Nanobody substitutions against YhbY

The surface this nanobody covers on YhbY, a ribosome assembly RNA-binding protein from Catenibacterium, takes in a helix with both acidic and hydrophobic side chains, the neighbouring strand, and a basic stretch near the N-terminus.

Target: MLNSKQKKFLRSEAHNLKPIFQVGKDGVGEKQINSINDALKAKELIKVKLLDTCPETVNEVALEISMGTKADVVHIIGHTIVFYKSSEKGIYKI

Starting nanobody: QVQLQESGGGLVQAGGSLRLSCAASGSGLRIDTGGWYRQAPGKQRELVAHSTSSGRTRYADSVKGRFTISRDNAKNTVYLQMNSLKPEDTAVYYCNAAIPISPNESDEYWGQGTQVTVSS

A model of the two together, with the target as the first chain:
């Protein structure tokens, strides 16, 4: 679990990242969670965006993805969620 | 300052029941989406159940039919009713929630955990 200092650092690192996943009308499914987990293994820090068509709330999606990938939720803002999961690569030093 | 406080844990014999509570305190803030995770010694933390403000619920397969999540929005509290408890349910149970902190921003919070021990 991330502390306040770790979240602040990761939010700063995430500021200029672009979302690489979008969650639309079908919500969050198992296949998308698997793809997100693969991206976390490669990048450790990613953004996910909810489209207006998504039937789930941003908070609901954040906890569902966090649960399915075991990633930490770094930030929930607007329709965007930032996730972090450490890997052997050690891309971010936290 | 938002704080999550779990209560209701303890020692119980197999087949028994416990009710966990998770209350959020803090000025004007309320749980939007909340739930329960558990961690047994030497194991990874796993989902038990969660509930949204719209009433949607989700359960781990291992607890379906035995555990019920509910909420009381007036008390800003999430509950977990655990029935037909098994020794395998022995773990520290953590409350987890997303709580709005401004019009377009939420934070994730964890409680400190409450021990549930199920003896045979």

Numbering runs sequentially along each chain, without an antibody scheme. All structures and effects here come from computation, not experiment. Each round makes its substitutions in the working design, the best nanobody so far, and is compared with it.

Round 1. With proline in place of Asn104 and tyrosine in place of Glu108, both in CDR3, predicted binding is worse. The proline keeps the backbone hydrogen bond to target Gly78, and the tyrosine extends the glutamate's packing to target Ile76. Elsewhere, however, the binder's Arg56 loses its salt bridge to target Glu60, and its Tyr37 and Ala98 lose packing against the helix, which may outweigh the gains. The starting sequence remains the working design.

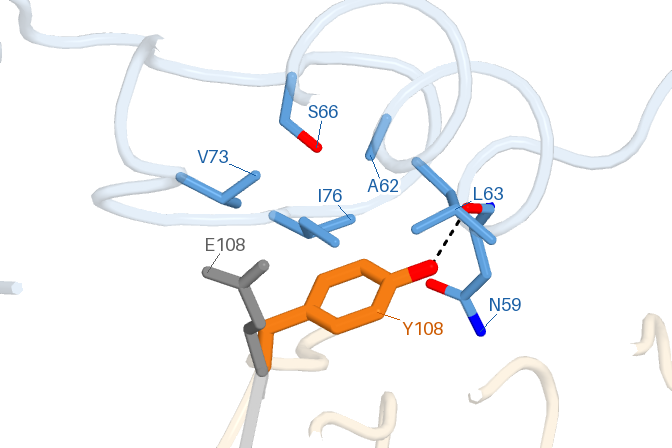
Tyrosine in place of Glu108 near target Leu63, Val73 and Ile76, with the old side chain gray, the new one orange and target residues blue. The close-ups each come from a single predicted structure, whose polar contacts are dashed; the text counts only contacts that most of the models share.

Round 2. Given leucine in place of Thr33 in CDR1 and serine in place of Arg58 in CDR2, the binder is expected to bind about the same. Thr33 rests on target Leu63, which the leucine only grazes, while the serine picks up target Met67. Target Glu60 exchanges the binder's Thr52 and Arg56 for a hydrogen bond from Ser53. The trades seem to cancel, and neither substitution is kept.

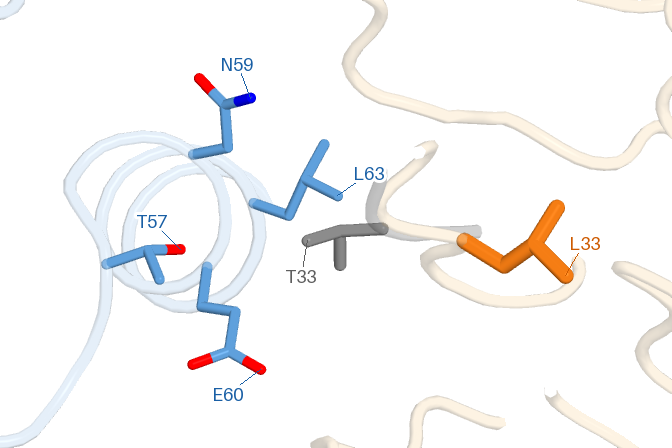
Leucine in place of Thr33, with target Asn59, Glu60 and Leu63.

Round 3. With leucine in place of Asn104 and histidine in place of Glu105, affinity will probably fall sharply. The variant has no reliable docked position, so its contacts cannot be read. In the working design, this part of CDR3 follows the target strand, with Glu105 hydrogen-bonding to target His75 and lying against Ile77. Disturbing that fit could explain the loss, and we drop the pair.

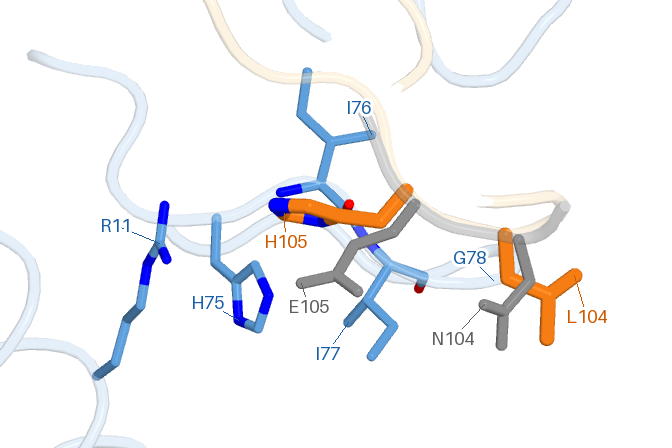
Leucine in place of Asn104 and histidine in place of Glu105, laid onto the earlier pose beside target His75, Ile77 and Gly78.

Round 4. In the variant with threonine in place of Asp32 in CDR1 and valine in place of Ala98 in CDR3, the modelled hold on the target is weaker. Valine keeps the alanine's contacts with target Asn59 and Leu63 and adds Ile76. Threonine, though, gives up the aspartate's hydrogen bond to target Asn59. That is the likelier cost, although the effects are not separated. Neither is retained.

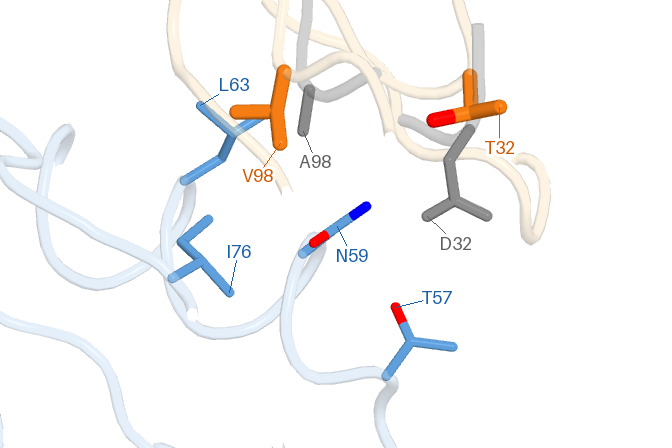
Threonine in place of Asp32 and valine in place of Ala98, with target Asn59, Leu63 and Ile76.

Round 5. As a result of glutamine in place of Thr33 and glycine in place of Ala98, predicted affinity drops steeply, and the model cannot settle the complex. Both original residues touch target Leu63. A long polar side chain and a missing methyl group would plausibly leave that leucine poorly covered. The working design stands.

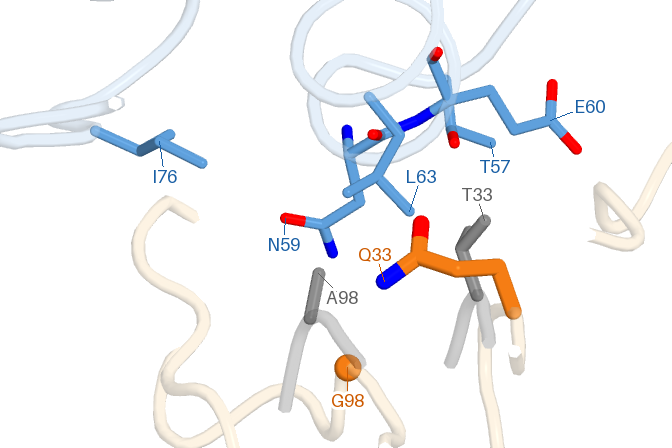
Glutamine in place of Thr33 and glycine in place of Ala98, near target Asn59 and Leu63.

Round 6. With leucine in place of Asp32 and tryptophan in place of Asn104, computed binding is far worse, with no dependable pose. Leucine cannot make the aspartate's hydrogen bond to target Asn59, and tryptophan brings considerable bulk to the backbone contact with target Gly78. Either could be responsible, and both are discarded.

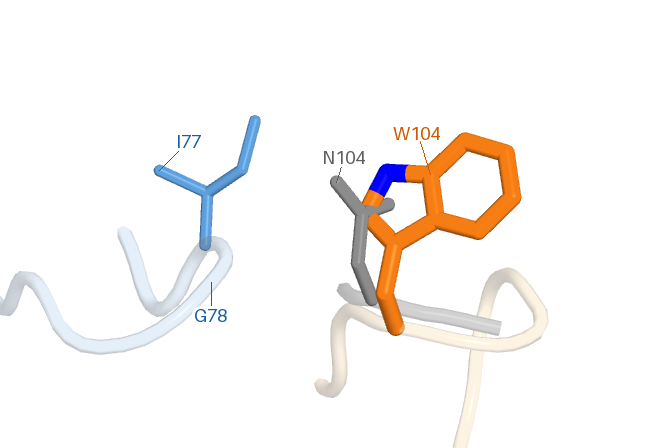
Tryptophan in place of Asn104, laid onto the earlier pose beside target Ile77 and Gly78.

Round 7. Carrying asparagine in place of His50 in CDR2, along with valine in place of Ala98, arginine in place of Ser106 and leucine in place of Asp107 in CDR3, the binder is predicted to bind far worse. Its placement becomes uncertain. In the working design, His50 lies against target Glu64, Ser106 hydrogen-bonds to target Asn59 and the backbone of Ile76, and Asp107 pairs with target Arg11. Leucine cannot keep that salt bridge, but too much changes to single out a cause. None goes forward.

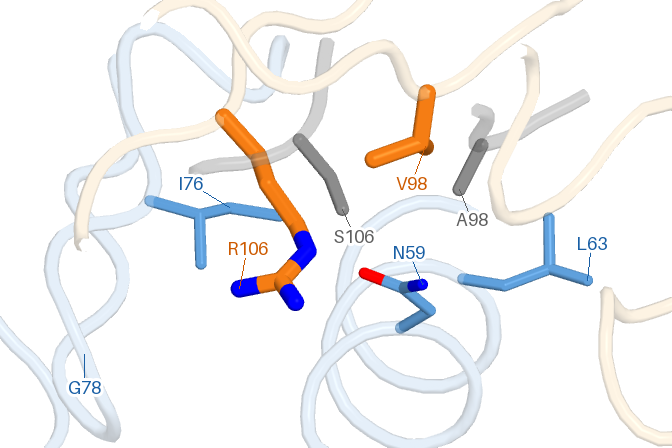
Arginine in place of Ser106 and valine in place of Ala98, with target Asn59, Leu63 and Ile76.

Round 8. With glutamate in place of Thr33 and histidine in place of Arg56 in CDR2, affinity will probably decrease greatly. No trustworthy complex emerges. The pair brings a negative charge toward target Glu60 while removing the arginine that pairs with it, so repulsion from this acidic helix is a reasonable inference. We keep the working design.

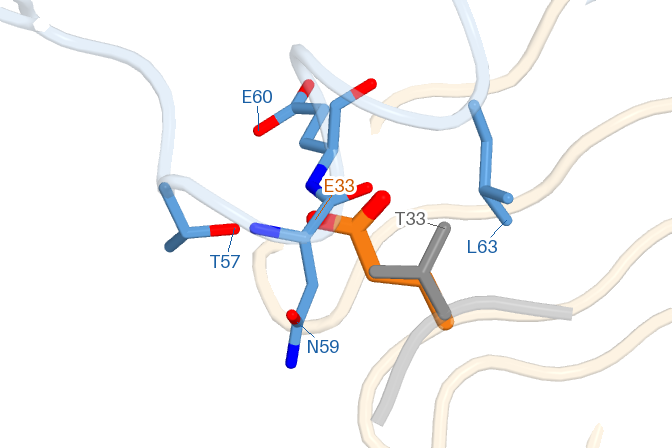
Glutamate in place of Thr33, laid onto the earlier pose near target Glu60 and Leu63.

Round 9. In the variant with glycine in place of both Arg58 and Ser106, the predicted hold is much weaker and the docking unresolved. Arg58 only brushes target Glu64, and its replacement was tolerated in round 2. Suspicion therefore leans toward position 106, where glycine removes the hydroxyl near target Asn59 and may loosen the backbone pairing with target Ile76. The pair is set aside.

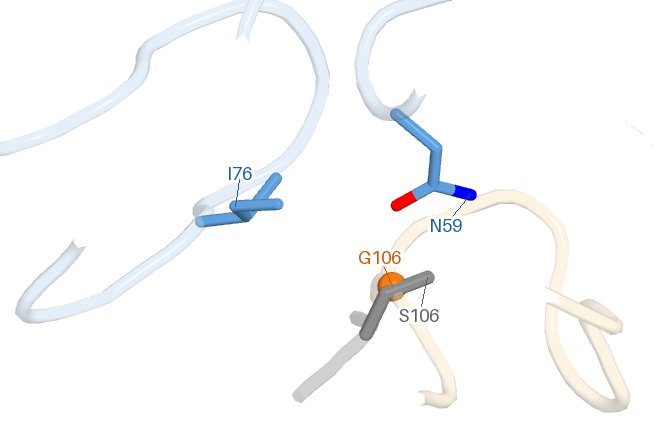
Glycine in place of Ser106, with target Asn59 and Ile76.

Round 10. As a result of glutamate in place of Asp32 and arginine in place of Ser106, computed affinity falls a long way, leaving no credible pose. Both original side chains are short and hydrogen-bond to target Asn59. Their replacements can also form hydrogen bonds but may be too long for the space. Neither is adopted.

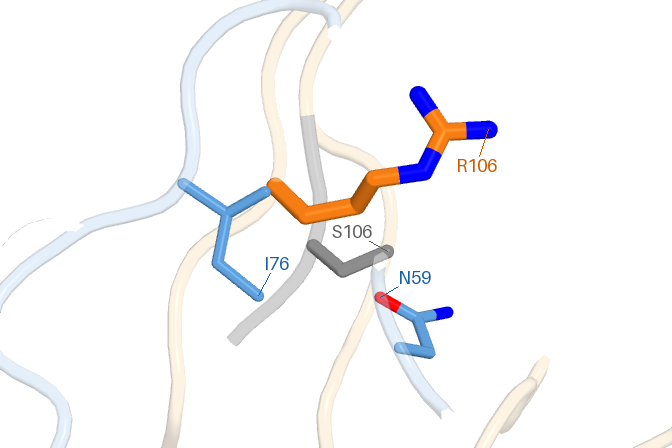
Arginine in place of Ser106, with target Asn59 and Ile76.

Round 11. With isoleucine in place of Asp32 and leucine in place of Pro100 in CDR3, predicted binding is much worse, and the binder cannot be placed with confidence. Isoleucine offers target Asn59 no polar partner. Pro100 hardly meets that residue, but its ring may help shape the loop. The working design is unchanged.

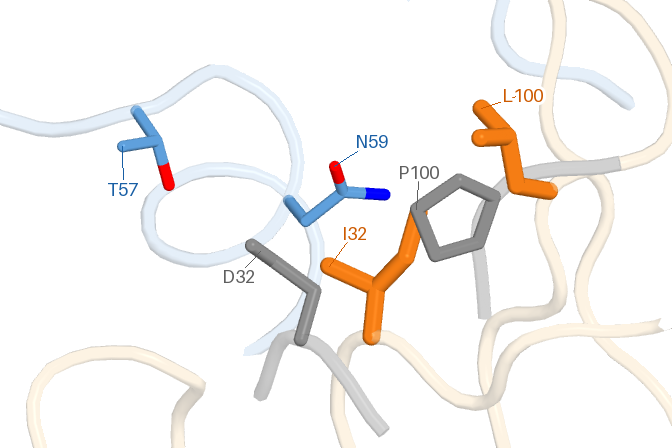
Isoleucine in place of Asp32 and leucine in place of Pro100, near target Thr57 and Asn59.

Round 12. Given methionine in place of Thr52 and leucine in place of Arg56 in CDR2, plus tyrosine in place of both Asn96 and Ser106 in CDR3, the binder is expected to bind far worse. The model finds no convincing arrangement. The CDR2 residues that meet target Glu60 turn hydrophobic, and large rings arrive near target Leu63 and Ile76. Lost charge pairing and crowding are both plausible, and the set is dropped.

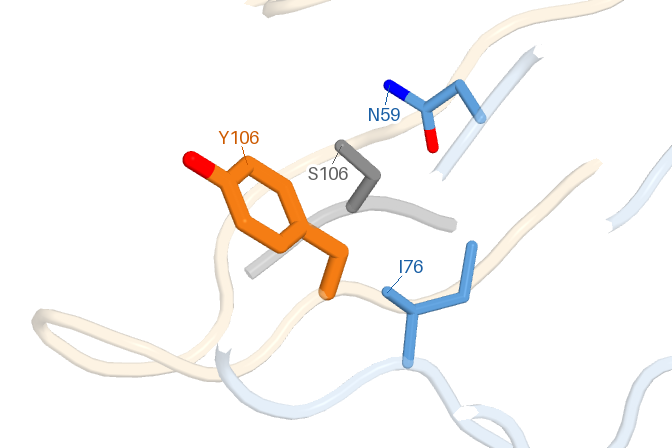
Tyrosine in place of Ser106, with target Asn59 and Ile76.

Round 13. With asparagine in place of Ala97, valine in place of Ala98, glutamine in place of Asn104 and glycine in place of Ser106, affinity will probably be far lower. The pose is again unreliable. These CDR3 substitutions span the contacts from target Leu63 to Gly78. Losing Ser106 is shared with other poor variants, though never tested alone. None is kept.

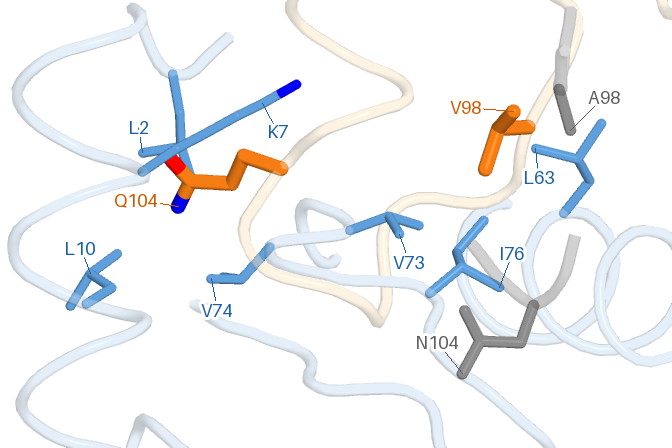
Glutamine in place of Asn104 and valine in place of Ala98, laid onto the earlier pose with target Leu63, Val73 and Ile76 among the residues drawn.

Round 14. In the variant with isoleucine in place of Thr33 and tyrosine in place of Arg58, the predicted hold is much stronger. Where arginine skimmed target Glu64, tyrosine hydrogen-bonds to it and lies across both Glu64 and Met67, a good match for a ring tipped with a hydroxyl. Isoleucine makes only slight contact with target Leu63, and target Glu60 swaps its salt bridge from the binder's Arg56 to Arg30. The contacts point to the tyrosine, without isolating it. This becomes the working design.

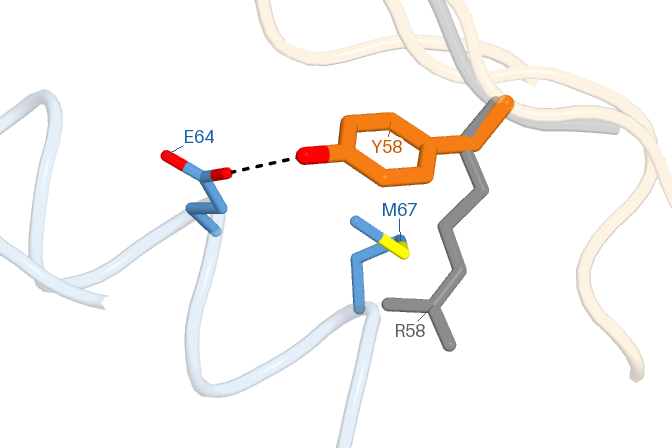
Tyrosine in place of Arg58 beside target Glu64 and Met67, with the old binder laid onto the new pose.

Round 15. As a result of glycine in place of Ser53 in CDR2 and isoleucine in place of Ala98, computed affinity increases. Glycine forfeits the serine's hydrogen bond to target Glu60. Ile98 keeps target Asn59 and reaches Ile76 instead of Leu63, while the binder's Ile33 settles against target Asn59, Glu60 and Leu63. The binder's Asp32 also escapes the nearby like charge of Glu60, although Arg30 loses its salt bridge. Closer hydrophobic packing may explain the gain, but valine also reached Ile76 in round 4, so the surroundings probably matter. Both are carried forward.

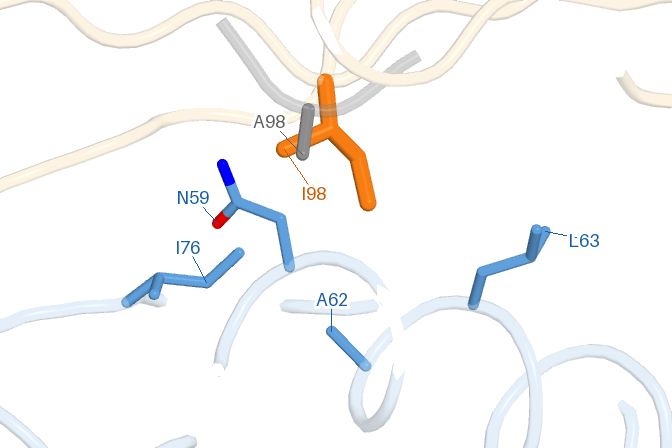
Isoleucine in place of Ala98, with target Asn59, Leu63 and Ile76.

Round 16. With histidine in place of Tyr58 and glycine in place of Glu105, predicted binding is far worse. Histidine keeps none of the tyrosine's steady contacts with target Leu63, Glu64 and Met67, and glycine loses the hydrogen bond and packing at target His75. The binder's His50 picks up Met67, apparently too little to offset losses on both helix and strand. Tyr58 and Glu105 stay.

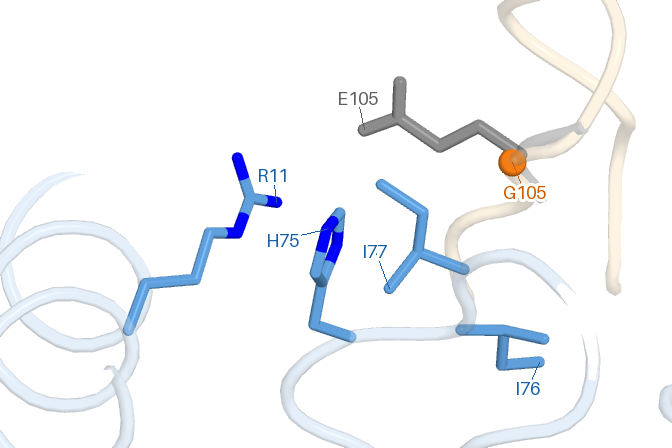
Glycine in place of Glu105, near target Arg11, His75 and Ile77.

Round 17. With phenylalanine in place of Ile33 and methionine in place of Arg56, the binder is expected to bind worse. Isoleucine fits against target Asn59, Glu60 and Leu63, whereas the ring only grazes Leu63. Methionine loses the salt bridge that Arg56 now makes with target Glu64, and the binder's Ser54 lets go of target Glu60. Poorer shape and lost charge probably both contribute. Neither is retained.

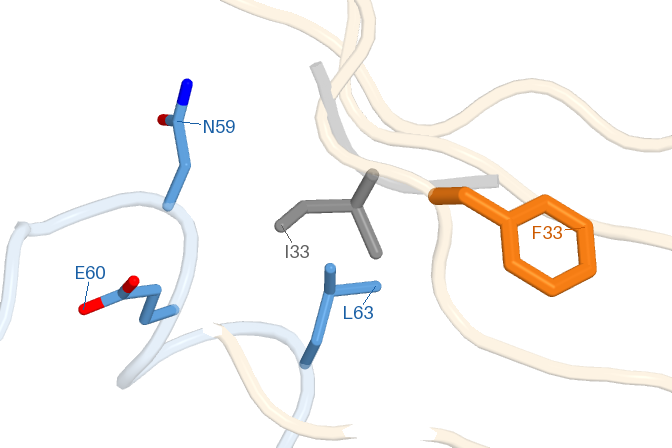
Phenylalanine in place of Ile33, with target Asn59, Glu60 and Leu63.

Round 18. With threonine in place of Ser54, lysine in place of Arg56, leucine in place of Ile101 and glutamate in place of Asp107, affinity will probably increase. In CDR2, threonine preserves the hydrogen bond to target Glu60, and lysine moves the salt bridge from target Glu64 to Glu60. In CDR3, position 101 makes no lasting contact before or after. The longer Glu107 pairs with target Lys7 as well as Arg11, and the binder's Glu105 now joins Arg11 too. Better charge matching is the likely reason, and all four are kept.

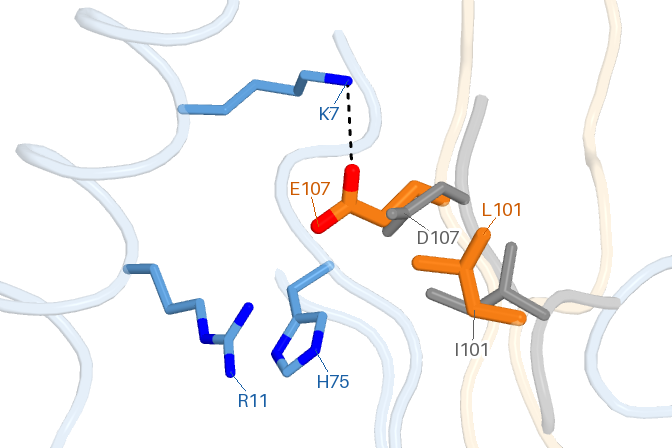
Glutamate in place of Asp107 and leucine in place of Ile101, with target Lys7, Arg11 and His75.

The best design combines the substitutions of rounds 14, 15 and 18. It is predicted to bind far better than the start, with a confidently modelled interface.

Final nanobody: QVQLQESGGGLVQAGGSLRLSCAASGSGLRIDIGGWYRQAPGKQRELVAHSTGTGKTYYADSVKGRFTISRDNAKNTVYLQMNSLKPEDTAVYYCNAIIPLSPNESEEYWGQGTQVTVSS

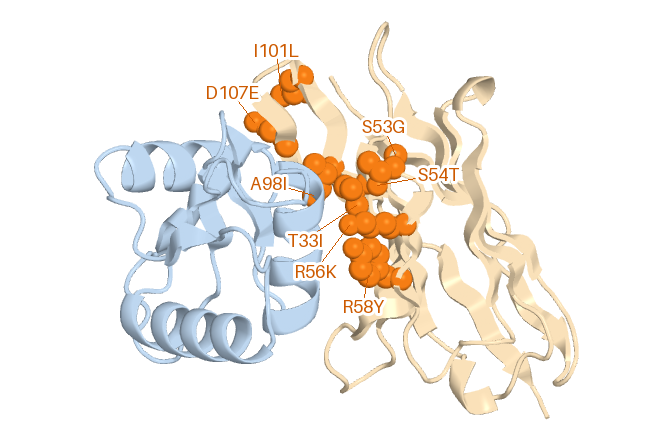
The whole final complex, with the target pale blue, the binder pale orange and side chains that differ from the start as orange spheres.

Across the target's helix, the predictions favor well-fitted hydrophobic side chains with polar partners around them. Binder position 58 suits tyrosine, covering target Leu63 and Met67 and hydrogen-bonding to Glu64. Isoleucine suits binder positions 33 and 98, against target Leu63 and Ile76 respectively. Target Asn59 appears to want the short hydrogen-bonding side chains of the binder's Asp32 and Ser106.

They also favor complementary charges at either side: a basic residue at binder position 56 facing target Glu60, helped by a hydroxyl at 54, and glutamates at binder positions 105 and 107 facing target His75, Arg11 and Lys7. The binder's Asn104 and Ser106 should keep their backbone pairing with the target strand.

The predictions disfavor replacing the binder's Asp32, Asn104, Glu105 or Ser106, putting a long polar or aromatic residue at 33, and removing the charge at 56. Since every round combines substitutions, these preferences remain inferences about individual positions.